Researcher: The target is the thiamine biosynthesis protein ThiS from unclassified Deltaproteobacteria, and the binder is an antibody Fv.

Target sequence: MQITINGESRTVEGSPNLSELVQSLGLQVSATVIERNGEIVDKSQFEQIQVEPGDQLELVRFVGGG

Starting design: VH: QVQLVQSGAEVKKPGSSVKVSCKASGGSLYNFGISWVRQAPGQGLEWMGWIFARIDLTNYAQKFQGRVIITADESSNTAYMELNSLKSEDTAVYYCAKGAYDENDLVIITDIAIFDIWGQGTMVTVSS VL: DIVLTQTPLSLPVSLGDQASISCRSSQSVVDSDGDTYLHWYLQKPGQSPKLLIYKVSNRASGVPDRFSGSGSGTDFTLKISRVEAEDLGVYFCSQGDDGGTLTFGAGTKLELK

Predicted starting complex, target first:
């Protein structure tokens, strides 16, 4: 499926949830803030939200906060 | 190289508000955090809050919660700090400061607590 | 909030002296990634603060190697091996690892005897 991550188009295989996506990119879930389609996603929801075609994601790692 | 240029000095009456601007050049405000730090005459540094405009995320020091509003305008590449209900104790030089950041093609990494570039400061005087 | 206590508050020196400034935190400034978020700034008279040292011991760009930082736990030190006239001013330590609340020490004024 095609999604946007930090302004760049990417092809994502399968149907990962947000936690699986973050991990597949080599990122720590606990240190990652996700804005999905203009809304900041609560970390408790990462395993419950499936990535969908056309999703627009911003992934930000905050150093000093995680 | 990023530079931060702040608006000019202001004289205010108690009970009023002030809005200080901080214009970035040499880089997009969208990619790094901006903190506001003040210094009363003859005193040390006091952190007020930060904004990371890319995801419209703010964090305020508890002392200023409810009185300070930090915003940013991406189109003008400018951050703002508004301090309400001014008191004489708010007389200070107000600085904006850029957080360090690094970017790769997967994620934006922000080190918002390390202030690598500072604005020139804006003197705000609160007197009757 | 984490309190940073700097000593001394005033440090009179002669040019060429070695200088040492202490910063002690009320609790650990090590974050969950194992880094220590303790930083040093210099504010020269009439100027904005400037970053000197980040994460205990890393010199910022353009900072001479006569400046060094060290420490661990809650006890941190900034050293200047040979004080020059351009080093005079107020030195602040800072921290920012604890939920995004940033604090500064009260400052140490490095001044000529």
């Amino acid at each position: 499926m095609q999604i946007t991550i930090n302004g760049e188009s990417r092809t994502v295989e399968g149907s990962p949830n947000l936690s699986e996506l973050v991990q597949s990119l080599g990122l720590q879930v606990s240190a990652t803030v996700i804005e999905r389609n203009g809304e900041i996603v609560d970390k408790s929801q990462f395993e419950q939200i499936q990535v969908e075609p056309g999703d627009q994601l911003e992934l930000v790692r905050f150093v000093g906060g995680g | 190289q990023v530079q931060l240029v702040q608006s000019g000095a202001e004289v205010k009456k108690p009970g009023s508000s002030v809005k200080v601007s901080c214009k970035a050049s040499g880089g997009s405000l969208y990619n790094f955090g901006i903190s506001w730090v003040r210094q009363a005459p003859g005193q040390g540094l006091e952190w007020m809050g930060w904004i990371f405009a890319r995801i419209d995320l703010t964090n305020y020091a508890q002392k200023f919660q409810g009185r300070v509003i930090i915003t940013a305008d991406e189109s003008s590449n400018t951050a703002y700090m508004e301090l309400n209900s001014l008191k004489s104790e708010d007389t200070a030089v107000y600085y904006c400061a850029k957080g360090a950041y690094d970017e790769n093609d997967l994620v934006i990494i922000t080190d918002i607590a390390i202030f690598d570039i500072w604005g020139q400061g804006t003197m705000v005087t609160v007197s009757s | 909030d984490i309190v940073l206590t700097q000593t001394p508050l005033s440090l009179p020196v002669s040019l060429g002296d070695q200088a040492s400034i202490s910063c002690r935190s009320s609790q650990s400034v090590v974050d969950s990634d194992g880094d220590t978020y303790l930083h040093w700034y210099l504010q020269k008279p009439g100027q904005s603060p400037k970053l000197l040292i980040y994460k205990v011991s890393n010199r910022a760009s353009g900072v001479p190697d006569r400046f060094s930082g060290s420490g661990s736990g809650t006890d941190f030190t900034l050293k200047i091996s040979r004080v020059e006239a351009e080093d005079l001013g107020v030195y602040f330590c800072s921290q920012g690892d604890d939920g995004g609340t940033l604090t500064f020490g009260a400052g140490t004024k490095l001044e000529l005897k």

How does the antibody sit?

Modeller: It has no reliably predicted position on the target. All structures and binding changes here are computed, not measured. Numbering runs sequentially along each chain; antibody residues are marked VH or VL, and the others are the target's.

Researcher: What happens to binding with VH Leu57Arg, in CDR-H2?

Modeller: It likely stays put. Trading a hydrophobic side chain for a positive one leaves the placement uncertain, so the starting design remains the best design so far.

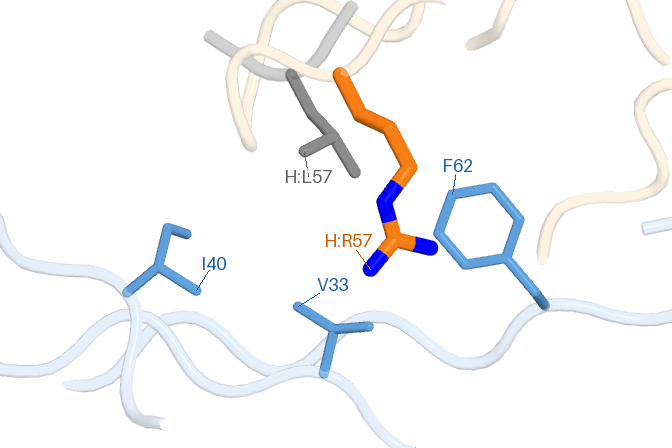
VH Leu57Arg with Val33, Ile40 and Phe62, showing the old side chain in gray, the new in orange and target residues in blue. Each close-up shows one of several predicted models, with close polar atoms joined by dashes; the text follows the consensus of the predictions, so the two can differ.

Researcher: Briefly: VH Val107Tyr, in CDR-H3, and binding?

Modeller: No predicted effect. The ring does settle against Leu25 and Leu27, plausible hydrophobic partners, but that brings no advantage.

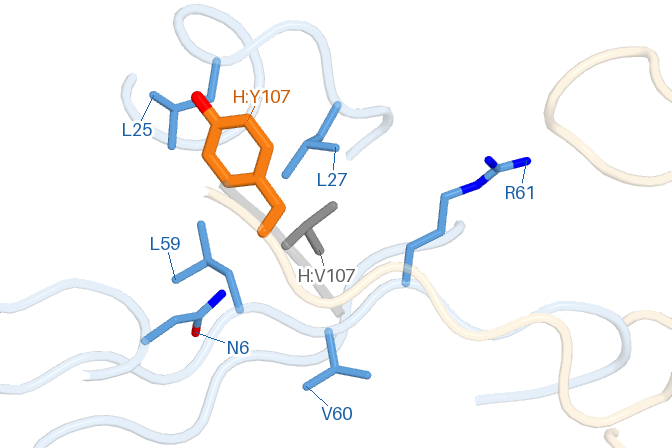
VH Val107Tyr with Leu25, Leu27 and Leu59.

Researcher: Does VH Phe52Tyr, in CDR-H2, enhance affinity?

Modeller: No, predicted affinity is comparable. Tyrosine keeps the ring and adds a hydroxyl. It rests on Val60 and Phe62, apparently without securing the complex.

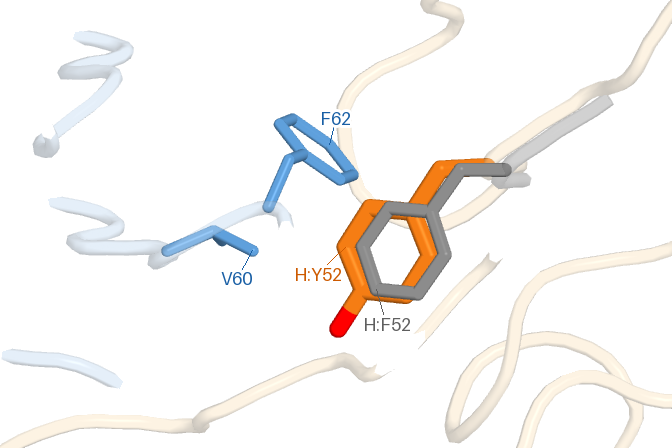
VH Phe52Tyr with Val60 and Phe62.

Researcher: Does VH Val107Trp disrupt association?

Modeller: No, modelled association is unaffected. The larger ring touches Leu27 but, like tyrosine, offers no gain over valine.

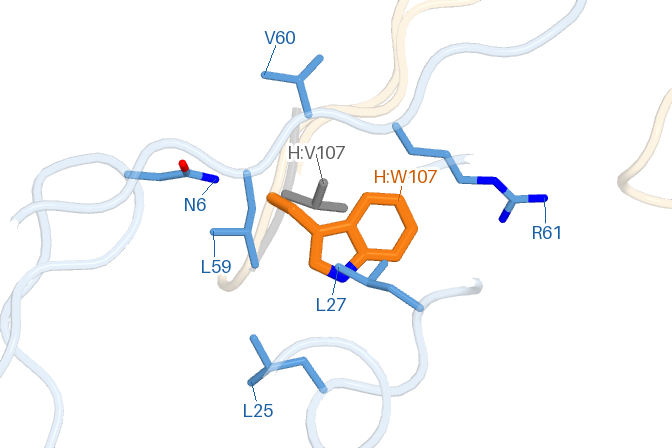
VH Val107Trp with Leu25, Leu27 and Leu59.

Researcher: Does VH Asp105Asn, in CDR-H3, leave binding unchanged?

Modeller: Yes, as predicted here. The amide removes a negative charge while keeping the size, and the antibody's position stays unresolved.

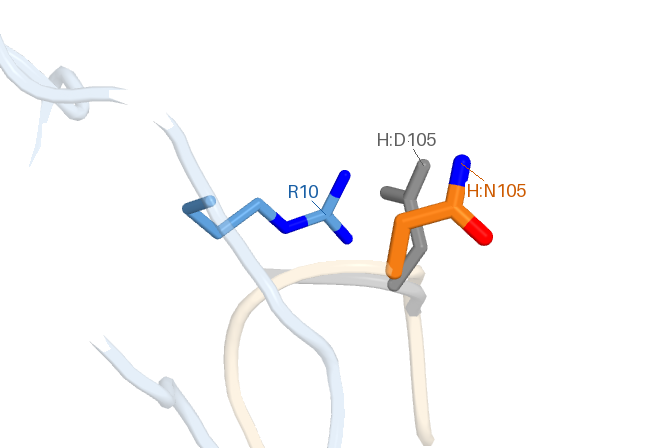
VH Asp105Asn with Arg10.

Researcher: What happens with VL Asp98Ser, in CDR-L3?

Modeller: Binding likely holds level. The small, neutral serine lies against Phe62, but that contact yields no improvement.

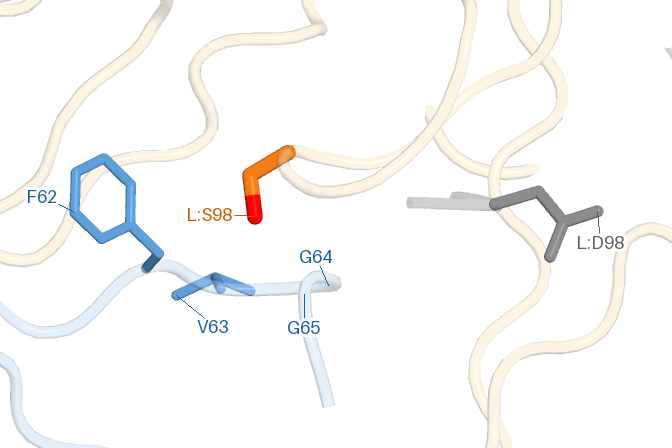
VL Asp98Ser with Phe62, Val63, Gly64 and Gly65, the old binder laid onto the new pose.

Researcher: Briefly: VH Ile55Val, in CDR-H2?

Modeller: No expected effect on binding. The side chain is a carbon shorter, and no dependable arrangement emerges.

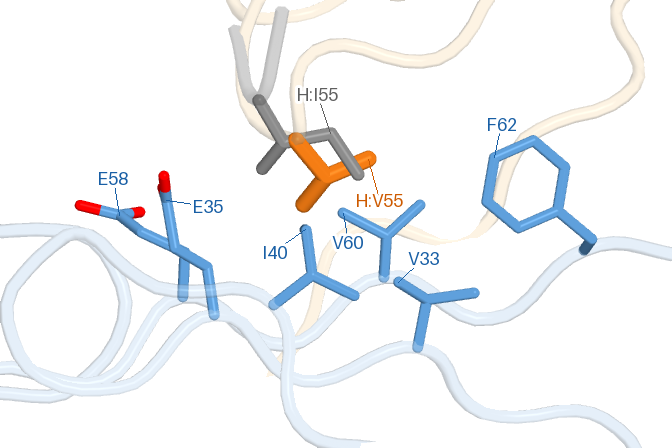
VH Ile55Val with Glu35, Ile40 and Glu58.

Researcher: Does VH Val107Phe show enhanced affinity?

Modeller: No, computed affinity is similar, and the docking is uncertain. None of the aromatic replacements here helps the starting design.

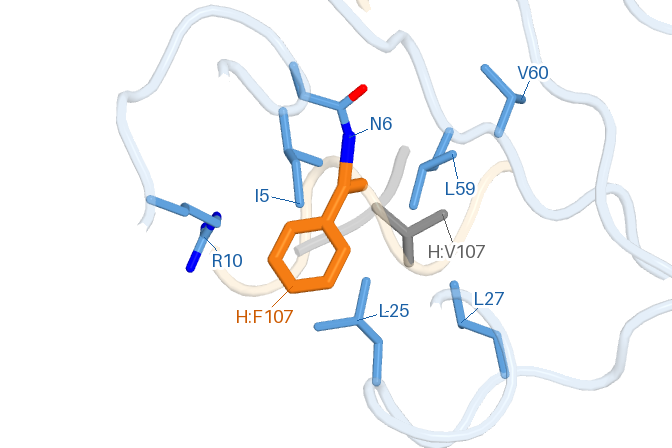
VH Val107Phe with Leu25, Leu27 and Leu59.

Researcher: Does VH Phe52Leu disrupt association?

Modeller: No, predicted association is about the same. With the pose unsettled either way, this says little about whether the ring matters.

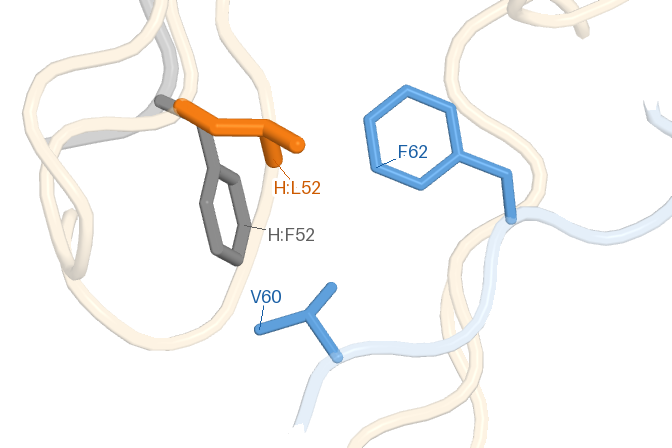
VH Phe52Leu with Val60 and Phe62.

Researcher: Does VH Asp111Arg, in CDR-H3, leave binding unchanged?

Modeller: Yes, in the prediction. Reversing the charge gives the loop no definite place on the target.

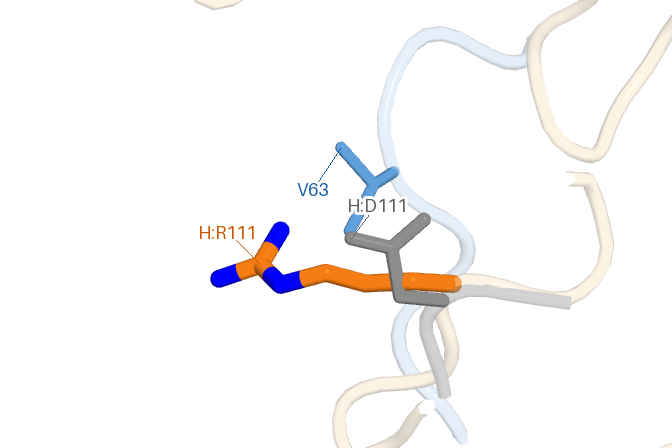
VH Asp111Arg with Val63.

Researcher: What happens to binding with VH Asp105Phe?

Modeller: It likely stays where it is. A hydrophobic ring does no more than asparagine to fix the antibody's position.

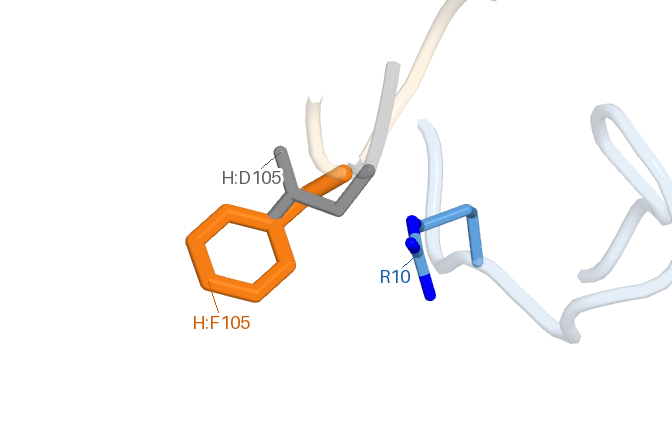
VH Asp105Phe with Arg10.

Researcher: Briefly: VH Ile55Leu and binding?

Modeller: No modelled effect. Moving the side chain's branch leaves the placement doubtful, and the starting design still stands.

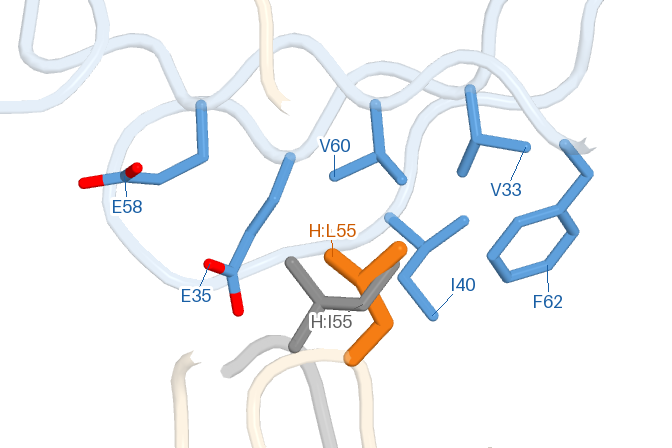
VH Ile55Leu with Glu35, Ile40 and Glu58.

Researcher: Does VH Thr110Trp, in CDR-H3, enhance affinity over the best design so far?

Modeller: Yes, predicted affinity is greatly enhanced, and the antibody now takes a defined pose. The tryptophan lies against Phe62, while its backbone hydrogen-bonds to the backbones of Arg61 and Val63.

Threonine has the same backbone groups, so the side chain presumably makes the difference: a broad aromatic surface against Phe62 may hold the loop where it can pair with the target's strand. This mutant becomes the best design so far.

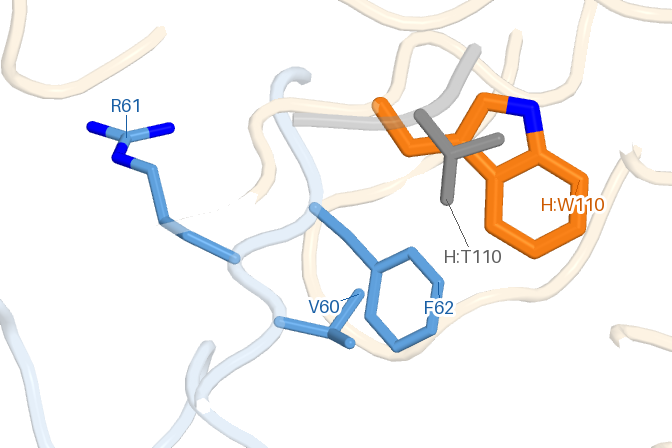
VH Thr110Trp with Val60, Arg61 and Phe62.

Researcher: With that tryptophan in place, does VH Leu57Arg disrupt association?

Modeller: Yes, predicted association is severely disrupted. Leucine sits on Val33 and Ile40; arginine leaves both and touches Phe62. Elsewhere, VH Ile55 gains contact with Val60 and VH Leu106 a backbone hydrogen bond to Asn6, while VL Ile2 loses Gly65.

A long, charged side chain probably suits that hydrophobic patch poorly, and the interface shifts. The same mutation may have looked harmless earlier because there was no settled interface to damage. Leucine stays.

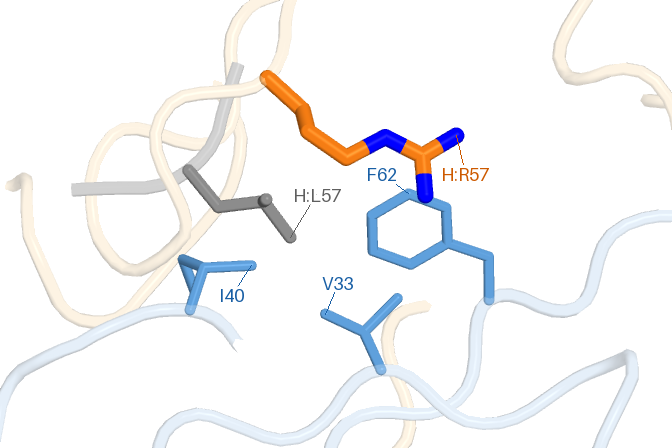
VH Leu57Arg with Val33, Ile40 and Phe62.

Researcher: Does VL Asp31Leu, in CDR-L1, leave binding unchanged?

Modeller: No, computed binding falls sharply. The aspartate forms a salt bridge with Arg61, hydrogen-bonds to the Gly64 backbone, and nestles against Val63 and Gly64. With leucine, the pose becomes unreliable again.

Leucine is similar in shape but has neither the charge nor the side-chain oxygens, which suggests those polar links anchor VL by the target's tail. Aspartate is kept.

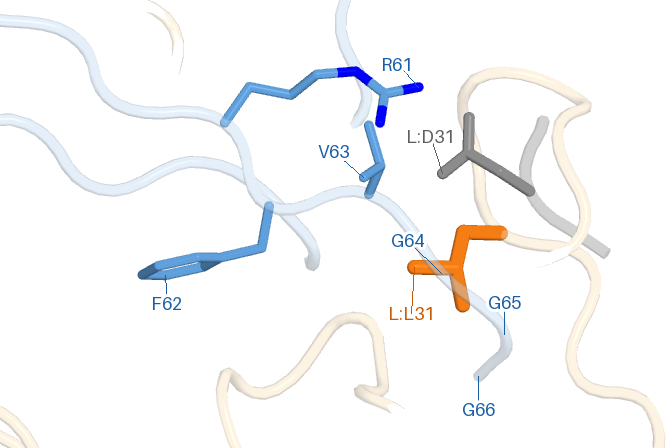
VL Asp31Leu with Arg61, Val63 and Gly64, the mutant laid onto the earlier design's pose.

Researcher: What happens to binding with VH Leu106Val, in CDR-H3?

Modeller: It likely goes up. Leucine touches Arg10 and Leu25, whereas valine keeps only Leu25. VH Glu103 also comes close to Glu58, a pairing of like charges that should be unfavorable.

These contacts don't explain the gain. Possibly the shorter, beta-branched valine favors an extended loop or crowds Arg10 less. It joins VH Thr110Trp in the best design so far.

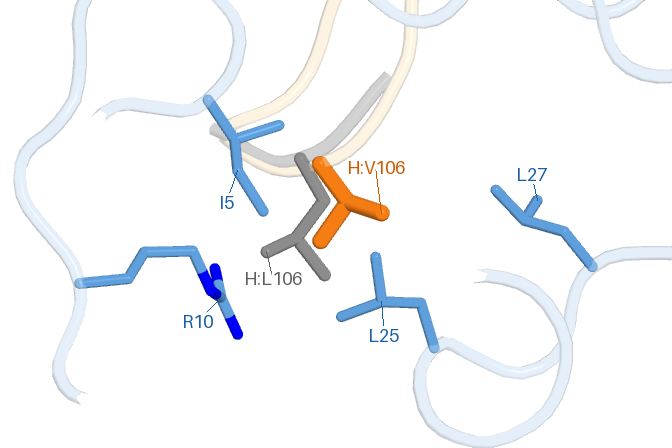
VH Leu106Val with Arg10, Leu25 and Leu27.

Researcher: Briefly: VL Ser32Asp, in CDR-L1, and binding?

Modeller: No predicted effect. Serine hydrogen-bonds to Arg61. Aspartate, despite its complementary charge, instead touches and hydrogen-bonds to Gln28. One polar partner seems to compensate for the other, and serine stays.

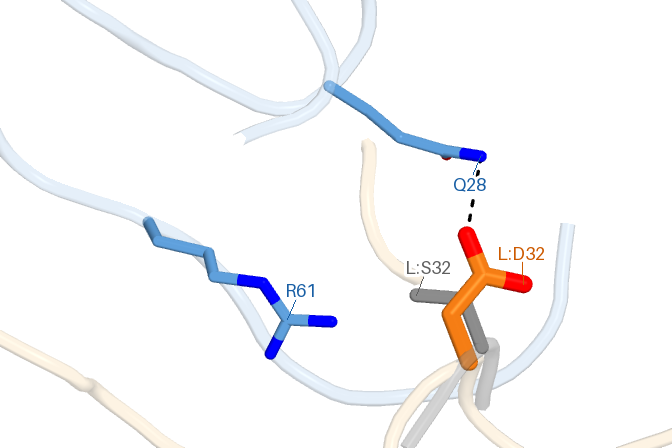
VL Ser32Asp with Gln28 and Arg61.

Researcher: Does VH Ile108Leu, in CDR-H3, enhance affinity?

Modeller: No, predicted affinity is diminished. Both residues make backbone hydrogen bonds with Leu59 and Arg61 and rest on Val60. The mutant even gains a backbone hydrogen bond from VH Val106 to Asn6 and separates VH Glu103 from Glu58.

The contacts therefore don't account for the loss. Isoleucine's beta branch may better support the extended backbone that strand pairing needs. Isoleucine is retained.

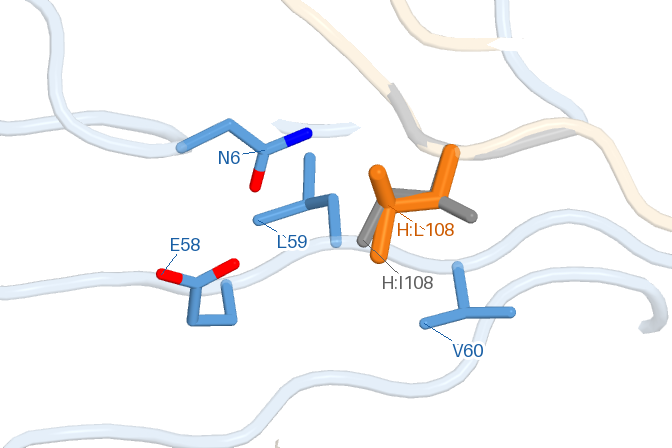
VH Ile108Leu with Glu58, Leu59 and Val60.

Researcher: Which design is best overall?

Modeller: VH Leu106Val + VH Thr110Trp. It is predicted to bind far better than the start, with moderate confidence in its interface.

Final design: VH: QVQLVQSGAEVKKPGSSVKVSCKASGGSLYNFGISWVRQAPGQGLEWMGWIFARIDLTNYAQKFQGRVIITADESSNTAYMELNSLKSEDTAVYYCAKGAYDENDVVIIWDIAIFDIWGQGTMVTVSS VL: DIVLTQTPLSLPVSLGDQASISCRSSQSVVDSDGDTYLHWYLQKPGQSPKLLIYKVSNRASGVPDRFSGSGSGTDFTLKISRVEAEDLGVYFCSQGDDGGTLTFGAGTKLELK

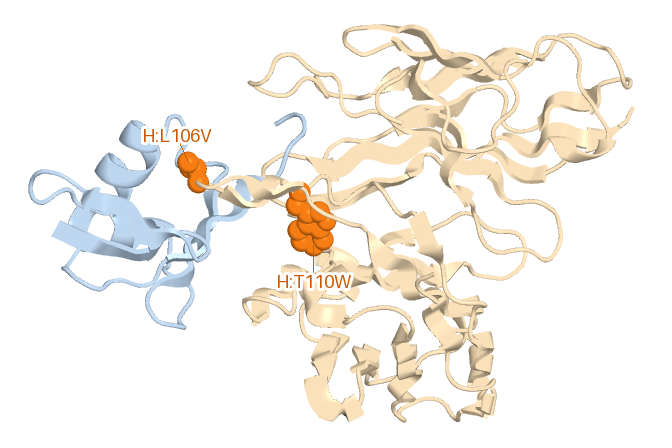
The whole final complex, target in pale blue and binder in pale orange, with side chains that differ from the start as orange spheres.

Researcher: What does this target want from a binder?

Modeller: The predictions favor a CDR-H3 that pairs backbone to backbone with the stretch from Leu59 to Val63. That means tryptophan at VH 110 against Phe62, isoleucine rather than leucine at VH 108 over Val60, and a compact valine at VH 106 beside Leu25.

Around that core, they favor a hydrophobic residue at VH 57 for Val33 and Ile40, and aspartate at VL 31 for Arg61 and the Gly64 backbone. VL 32 accepts serine or aspartate. VH Trp50 and VH Ile112 also cover Phe62, while salt bridges join VH Arg54 to Glu58 and VH Asp105 to Arg10, though no mutant tests these in the settled interface.

Avoid arginine on the Val33 and Ile40 patch, and avoid replacing the acidic partner of Arg61 with a hydrophobic residue. A mutation that looks neutral before the antibody has a defined pose may still be costly once it has one.